# Antibody Fv design against a DUF6894 domain-containing protein

The target was the DUF6894 domain-containing protein from Sphingobium sp. EP60837.

Target sequence: MPNGALCGWRLPIPKFNINIRTQSRISDTVPVHSDDHTALRIELARFVGELLKDHADLIWVDEDWQIDVSDETGLILYVLNITAMKTAATASIP

Starting heavy (HC) and light (LC) chains, each numbered sequentially: VH: EVQLVESGGGLVKPGGSLRLSCAASGYEFIYHRMHWVRQAPGKGLEWIGYILPGFETIHYNEKFKTRFTISVDKAKNSAYLQMNSLRAEDTAVYYCTRGKILSHALDYWGQGTLVTVSS VL: DIQMTQSPSSLSASVGDRVTITCRASEDISNNLAWYQQKPGKVPKLLIYDASNLQTGVPSRFSGTGSGTDYTLTISSLQPEDVATYFCQQYKGMPFTFGQGTKLEIK

The two are predicted to dock like this:
């Protein structure tokens, strides 16, 4: 949507969407605004750290998580994958 | 230790306004949804809405959207509920409560603050 | 709005009994359901999230089961401290809604 001014005005801060996908659910899309991609990746990592802390028990049940950042067109820009698995040595342990 | 402390409740006349505060500590405030839920005396629980502070994403129960506004001050790790045009049926204990990140289950609750609306 | 109906509205049971409380949603909520305990004069406490996941610090005598529209909270061996009102909550669709509560007493 254009504003009433052209050239020389501040542009809106770009919008991105954070999506969390697990085997059992897709979370709500979380919008975020950033004009610094390095800061965005660091913030994504911090968010993923808190996600793991909050759901530490579920990563061992819902073993693969994908957290991605997309732009407004739906293009995926960044992906963090988290995978947990038991090896054959512990497969029979609950 | 996660702590949520509500304040700002009290007695108000119908048509009045009141602002509730929720001070949060012990966790990463900006990455957990903060919900507001109320409980009328002797009644069940009613969800008002939430905010995700780091991204300022706000969702309301449509019943309250025209009269209630949720906001945050990230520097103070605090959430607010501005309530306008109050009615007797708004009399309740109001809670702030934290949502889990993958779900909207409410894992920590404040002590609640009583709002009484009467003439 | 998704309506949540709990059953029974109240019950009395003896210490050691197995207690079940049910919650029915007006439409499929795909395990987007939590159970809360509210002891008299206290704030609600999360017991179970996502239908079956036990919240950290909650005794293992509590469990949740169900799918679709029908969900159950079970207390395998009732203890005196379990006197409370129990609520279910759906979070599949906004507005998030709670059941009307089940009051549990010791007889």
């Amino acid at each position: 949507m254009p504003n009433g001014a052209l050239c020389g005005w501040r542009l809106p801060i770009p919008k991105f969407n954070i999506n969390i996908r697990t085997q059992s659910r897709i979370s709500d899309t979380v919008p975020v605004h950033s004009d610094d991609h390095t800061a965005l990746r660091i913030e994504l990592a911090r968010f993923v750290g808190e996600l793991l802390k909050d759901h530490a028990d579920l990563i061992w049940v819902d073993e693969d998580w994908q957290i991605d950042v997309s732009d407004e067109t739906g293009l995926i820009l960044y992906v963090l994958n988290i995978t947990a698995m038991k090896t054959a040595a512990t497969a029979s342990i609950p | 230790e996660v702590q949520l402390v509500e304040s700002g409740g009290g007695l108000v006349k119908p048509g009045g306004s009141l602002r509730l505060s929720c001070a949060a500590s012990g966790y990463e405030f900006i990455y957990h949804r903060m919900h507001w839920v109320r409980q009328a005396p002797g009644k069940g629980l009613e969800w008002i809405g939430y905010i995700l502070p780091g991204f300022e994403t706000i969702h309301y129960n449509e019943k309250f959207k025209t009269r209630f506004t949720i906001s945050v001050d990230k520097a103070k790790n605090s959430a607010y509920l501005q309530m306008n045009s109050l009615r007797a049926e708004d009399t309740a204990v109001y809670y702030c409560t934290r949502g889990k990140i993958l779900s909207h289950a409410l894992d920590y609750w404040g002590q609640g603050t009583l709002v009484t609306v009467s003439s | 709005d998704i309506q949540m109906t709990q059953s029974p509205s109240s019950l009395s049971a003896s210490v050691g009994d197995r207690v079940t409380i049910t919650c029915r949603a007006s439409e499929d909520i795909s395990n987007n359901l939590a159970w809360y305990q509210q002891k008299p004069g206290k704030v609600p406490k999360l017991l179970i999230y996502d239908a079956s996941n036990l919240q950290t610090g909650v005794p293992s005598r509590f469990s949740g089961t169900g799918s679709g529209t029908d969900y159950t909270l079970t207390i395998s061996s009732l203890q005196p401290e379990d006197v409370a009102t129990y609520f279910c909550q759906q979070y599949k669709g906004m507005p998030f809604t709670f059941g009307q509560g089940t009051k549990l007493e010791i007889k």

All structures and binding outcomes here were predicted computationally, and none was measured in an experiment.

## CDR-H2 and neighboring loops

The first trial put threonine in place of HC Glu28, tyrosine in place of HC Leu52 and aspartate in place of HC Ser103, and was computed to be negative for binding. HC Tyr52 kept the leucine's contact with target Val30, added Pro31 and hydrogen-bonded to the backbone of Thr29. However, HC Thr28 gave up the packing on target Glu50, HC Tyr31 lost target Arg46, and HC Phe55 lost target Val32. HC Asp103 only grazed the target. The losses may have outweighed the gains, which included a salt bridge from HC Arg98 to target Glu50.

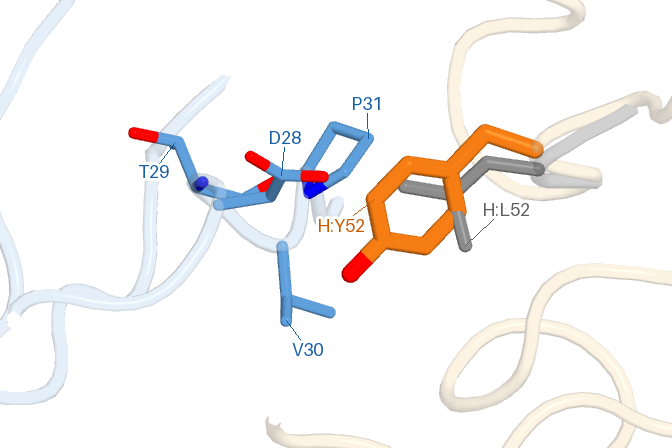
Tyrosine in place of HC Leu52 near target Thr29, Val30 and Pro31, with the old binder laid onto the new pose (old side chain gray, new orange, target blue). Here and below, any dashes link polar atoms that lie close in one sampled model; the description keeps to bonds found in a majority of the models.

Our model estimated that proline in place of HC Arg33, arginine in place of HC Leu102 and phenylalanine in place of LC Tyr91 greatly diminished binding. No reliable pose emerged. HC Leu102 had rested against target Ile20, Leu51 and His55, a largely nonpolar patch that probably suited a charged side chain poorly. The other two residues had made only glancing contacts, though proline could also have distorted CDR-H1.

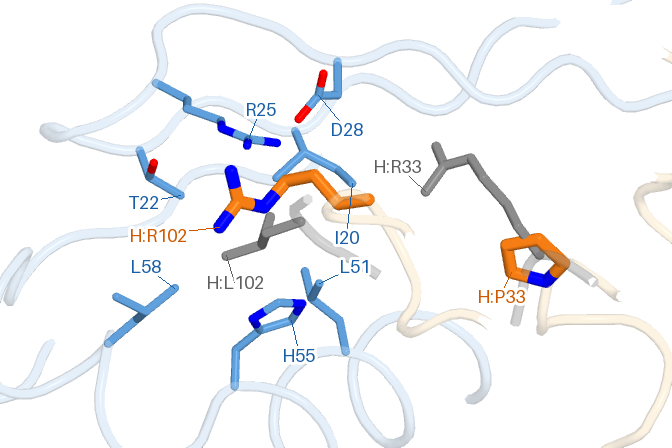
Arginine in place of HC Leu102 and proline in place of HC Arg33, with target Ile20, Asp28, Leu51 and His55.

With serine in place of HC Thr57 and threonine in place of HC Ile58, the binder was predicted to hold the target more loosely than the incumbent did. HC position 57 lost its faint contact with target Pro31, and position 58 had no stable contact in either form. New interactions appeared elsewhere, including a salt bridge from HC Glu28 to target Arg46, so the contacts did not explain the decline.

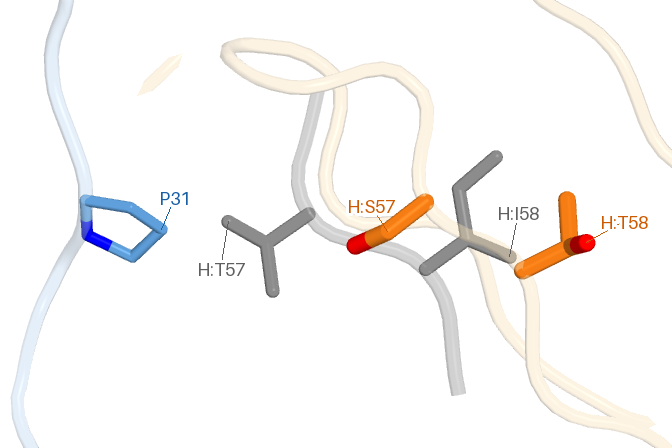
Serine in place of HC Thr57 and threonine in place of HC Ile58, with target Pro31.

## The CDR-H3 tip and the light chain

The variant with phenylalanine in place of HC Tyr50, valine in place of HC Leu102 and asparagine in place of LC Tyr49 was predicted to bind worse. Its placement was uncertain. Valine is nonpolar but shorter than leucine, and may have fallen short of target Ile20 and Leu51. The trial also removed the LC tyrosine that had hydrogen-bonded to target Asp57, while HC Tyr50 had only skimmed target Asp28.

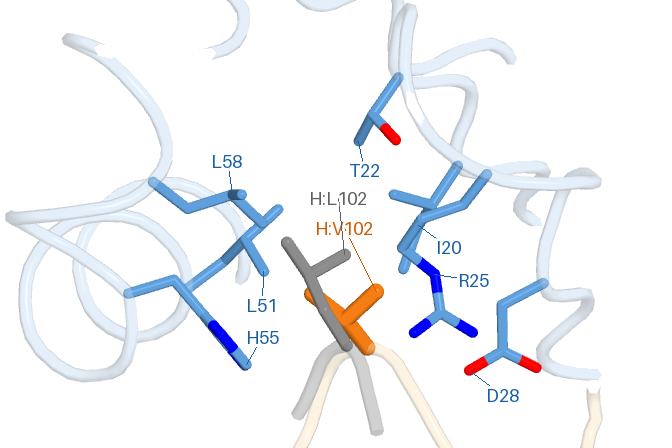
Valine in place of HC Leu102, with target Ile20, Arg25, Leu51 and His55.

Incorporating lysine in place of HC His32, valine in place of HC Leu102 and tryptophan in place of LC Asn32 was expected to reduce affinity sharply. The model could not settle on a pose. HC His32 had hydrogen-bonded to target Glu50, and LC Asn32 to target Arg25, so both polar contacts were put at risk. Every replacement of HC Leu102 so far had accompanied a decline, although none was tested alone.

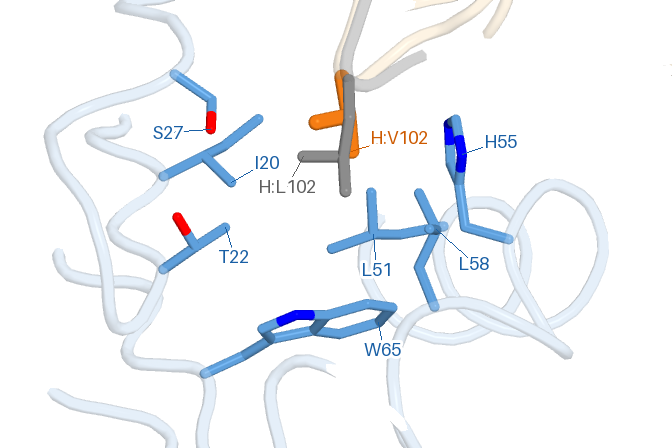
Valine in place of HC Leu102, with target Ile20, Thr22, Leu51 and His55.

## The rim of the interface

Asparagine in place of HC Ile30, serine in place of HC Thr57 and alanine in place of LC Met94 were together computed to be positive for binding. This variant became the incumbent. HC Ser57 hydrogen-bonded to the backbone of target Pro31, which threonine had merely brushed. HC Asn30 lightly touched target Glu43, and LC position 94 stayed out of contact. HC Phe55 gained packing on target Glu43, while HC Leu102 lost target Ile20. The hydrogen bond plausibly helped, but the same serine had not formed it in the third trial, so it seemed to depend on context.

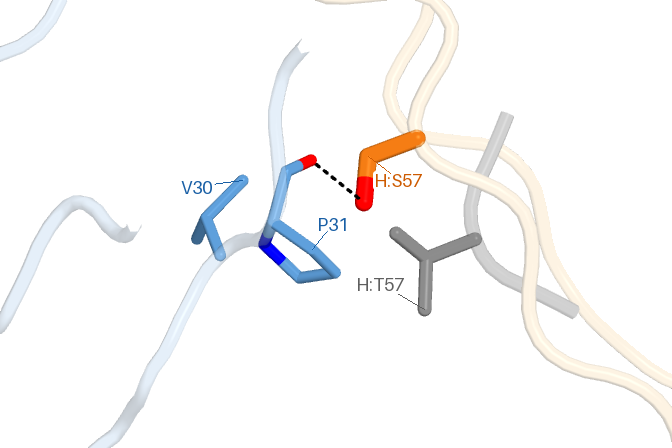
Serine in place of HC Thr57, with target Val30 and Pro31.

Our model estimated that isoleucine in place of HC Met34, tyrosine in place of HC His104 and serine in place of LC Asn31 diminished binding. HC Tyr104 packed and hydrogen-bonded against target Asp28, which the incumbent's histidine scarcely reached, but the bond from HC Ser57 to target Pro31 disappeared. Neither of the other positions engaged the target. HC position 34 usually faces the antibody's core, so a branched residue there may have shifted the loops.

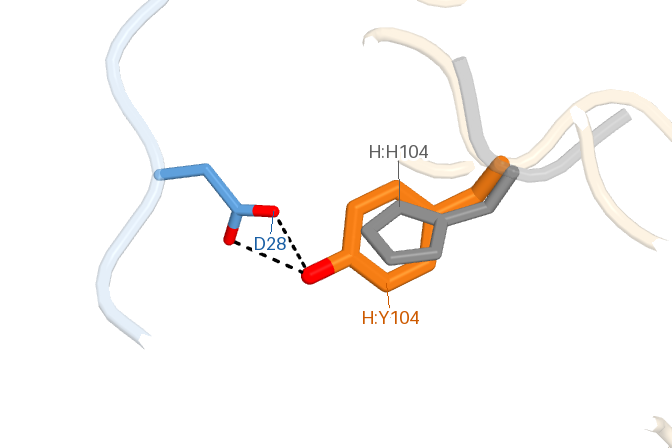
Tyrosine in place of HC His104, with target Asp28.

## The surface around target Phe47

With tryptophan in place of HC Tyr31, valine in place of HC Phe55 and glutamine in place of LC Asn53, the modelled grip was far looser than the incumbent's. No dependable pose was found. HC Tyr31 had lain along the target helix at Arg46, Phe47 and Glu50 and hydrogen-bonded to Glu43. HC Phe55 had bridged that helix and the strand residues Ile18, Val30 and Val32. Tryptophan lacks tyrosine's hydroxyl, and valine was probably too small to span the gap. LC Asn53 had been marginal.

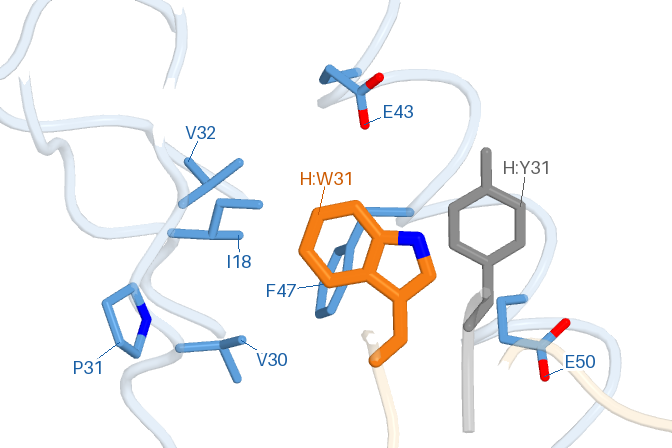
Tryptophan in place of HC Tyr31, with target Glu43, Phe47 and Glu50.

The variant with arginine in place of HC His32, histidine in place of HC Ile101 and glutamine in place of LC Asp50 was predicted to bind worse. HC Arg32 turned a packing contact with target Asp54 into a salt bridge. HC His101 still lay against target Phe47, Glu50 and Leu51, but lost isoleucine's packing and backbone hydrogen bond with Asp54. Neutral LC Gln50 gave up the salt bridge to target Arg25. The new charge pair apparently did not make up for the lost one and for a more polar residue on a hydrophobic patch.

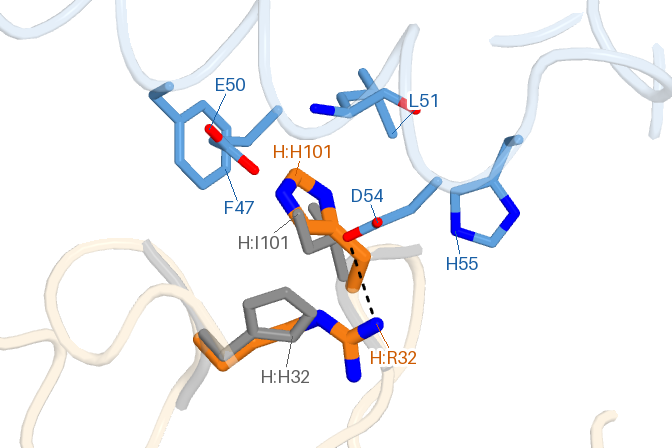
Histidine in place of HC Ile101 and arginine in place of HC His32, with target Phe47, Glu50, Leu51 and Asp54.

Incorporating tyrosine in place of HC Leu52 and phenylalanine in place of HC Leu106 was expected to reduce affinity greatly. The pose could not be trusted. HC Leu52 had sat against target Val30, whereas HC Leu106 had no lasting target contact. Tyrosine had found room in the first trial, though that variant also declined, so the added bulk at the base of CDR-H3 may have contributed here.

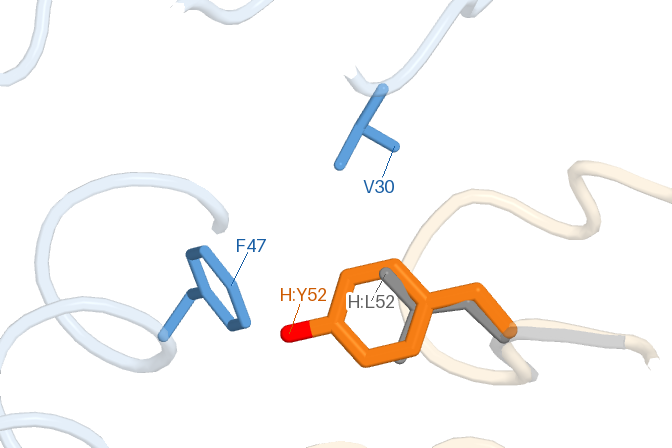
Tyrosine in place of HC Leu52 near target Val30 and Phe47, with the variant laid onto the earlier design's pose.

Tyrosine in place of HC Gly54, leucine in place of HC Ile101 and aspartate in place of LC Asn32 were computed to be strongly negative for binding. The complex was left poorly defined. HC Gly54 had lain just within reach of target Glu43, perhaps with no room for a ring. Leucine kept the hydrophobicity of HC Ile101 but changed the shape presented to target Phe47 and Leu51. LC Asp32 added a charge where asparagine had grazed target Ile26.

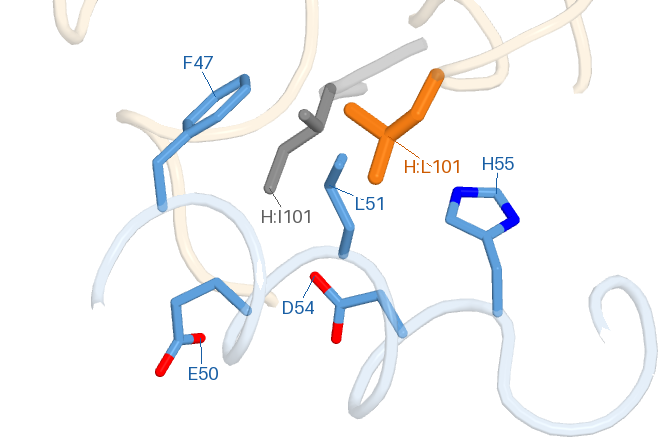
Leucine in place of HC Ile101, with target Phe47, Glu50, Leu51 and Asp54.

Our model estimated that lysine in place of HC Leu52, histidine in place of HC Phe55 and tyrosine in place of HC Ile101 severely diminished binding. It gave no convincing pose. The original residues had together covered the nonpolar surface running from target Val30 across Phe47 to Leu51. Each replacement was more polar, which probably made that surface costlier to bury.

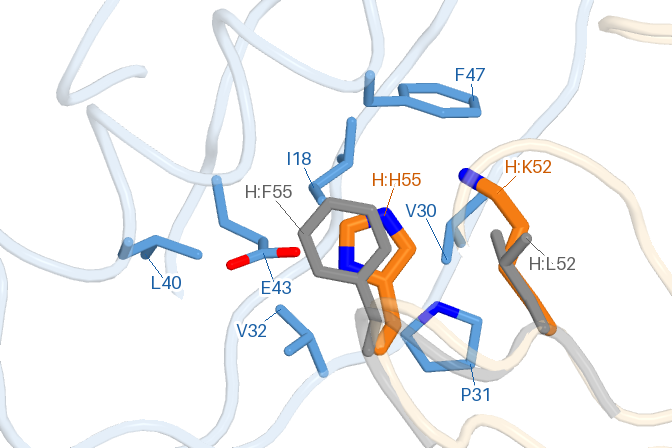
Histidine in place of HC Phe55 and lysine in place of HC Leu52 near target Ile18, Val30, Val32 and Phe47, with the variant laid onto the earlier design's pose.

With phenylalanine in place of HC Arg33, histidine in place of HC Phe55 and arginine in place of HC His104, the predicted hold was much looser than the incumbent's. The binder shifted on the target. HC Arg104 took over the salt bridge to target Asp28 from position 33, where phenylalanine made no stable contact. HC His55 packed only on target Pro31, abandoning the patch around Ile18 and Phe47, and the hydrogen bond from HC Ser57 broke. Keeping a charge pair seemingly could not offset the lost hydrophobic anchor.

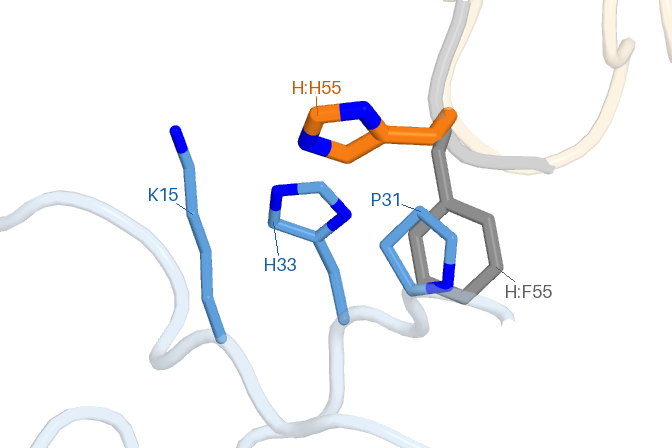
Histidine in place of HC Phe55 near target Lys15, Pro31 and His33, with the old binder laid onto the new pose.

## CDR-H3 between target Asp54 and Asp28

The variant with histidine in place of HC Arg98, alanine in place of HC Asp107 and serine in place of LC Asn31 was predicted to bind better. It became the incumbent. None of the new side chains made steady target contact, and HC Arg98 had by then only brushed target Asp54. Nearby, HC Lys100 gained packing on target Asp54 and a hydrogen bond to its backbone, although HC Phe55 lost target Val30. Removing the charges at the base of CDR-H3 may have let the loop settle. In the starting design, HC Asp107 had sat near the like charge of target Asp54.

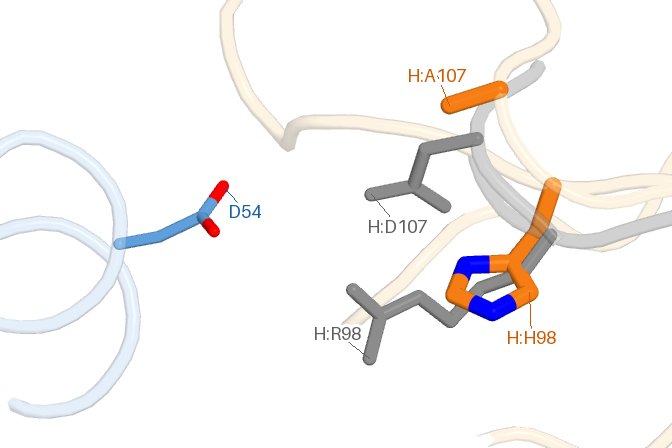
Histidine in place of HC Arg98 and alanine in place of HC Asp107, with target Asp54.

Incorporating threonine in place of HC Ile58 and tyrosine in place of HC His104 was expected to boost affinity. Both were kept. HC Tyr104 preserved this incumbent's hydrogen bond to target Asp28 and added packing, while HC Thr58 stayed off the target. HC Leu102 traded target His55 for Ile20, Asp28 and Phe47, and HC His32 lost its bond to target Glu50. Fuller packing by CDR-H3 was a plausible cause of the gain. Each mutation had earlier appeared in a weaker variant, so its value probably depended on the accompanying changes.

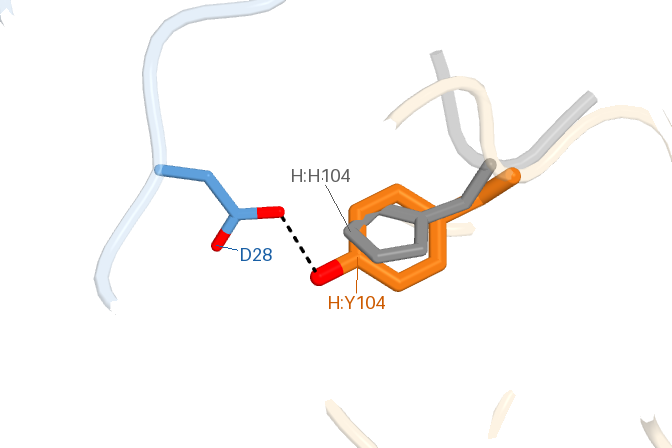
Tyrosine in place of HC His104, with target Asp28.

## The interface as a whole

That last variant was the best overall, with a confidently modelled interface and far better predicted binding than the start. It carried HC Asn30, Ser57, Thr58, His98, Tyr104 and Ala107, and LC Ser31 and Ala94.

Final sequences: VH: EVQLVESGGGLVKPGGSLRLSCAASGYEFNYHRMHWVRQAPGKGLEWIGYILPGFESTHYNEKFKTRFTISVDKAKNSAYLQMNSLRAEDTAVYYCTHGKILSYALAYWGQGTLVTVSS VL: DIQMTQSPSSLSASVGDRVTITCRASEDISSNLAWYQQKPGKVPKLLIYDASNLQTGVPSRFSGTGSGTDYTLTISSLQPEDVATYFCQQYKGAPFTFGQGTKLEIK

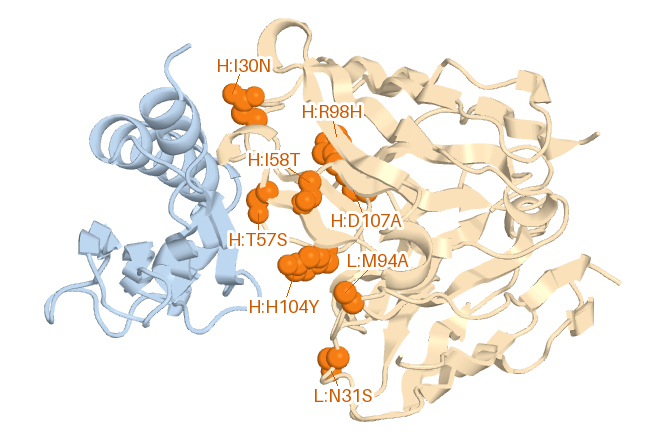
The final complex, with the target pale blue, the binder pale orange and the side chains that differ from the start as orange spheres.

The predictions favored a hydrophobic center over target Phe47, Leu51 and the neighboring strands: phenylalanine at HC 55, isoleucine at HC 101, and leucine at HC 52 and 102, with HC Tyr31 along the helix. Around it they favored polar partners: HC Arg33 and Tyr104 for target Asp28, HC Lys100 for target Asp54, HC Ser57 for the backbone of target Pro31, and LC Asn32 and Asp50 beside target Arg25.

Because mutations came in groups, these preferences remained inferences. The predictions argued against shrinking, reshaping or adding polarity to the central side chains, even in exchange for a new salt bridge. They favored keeping that center intact and refining the rim and the base of CDR-H3.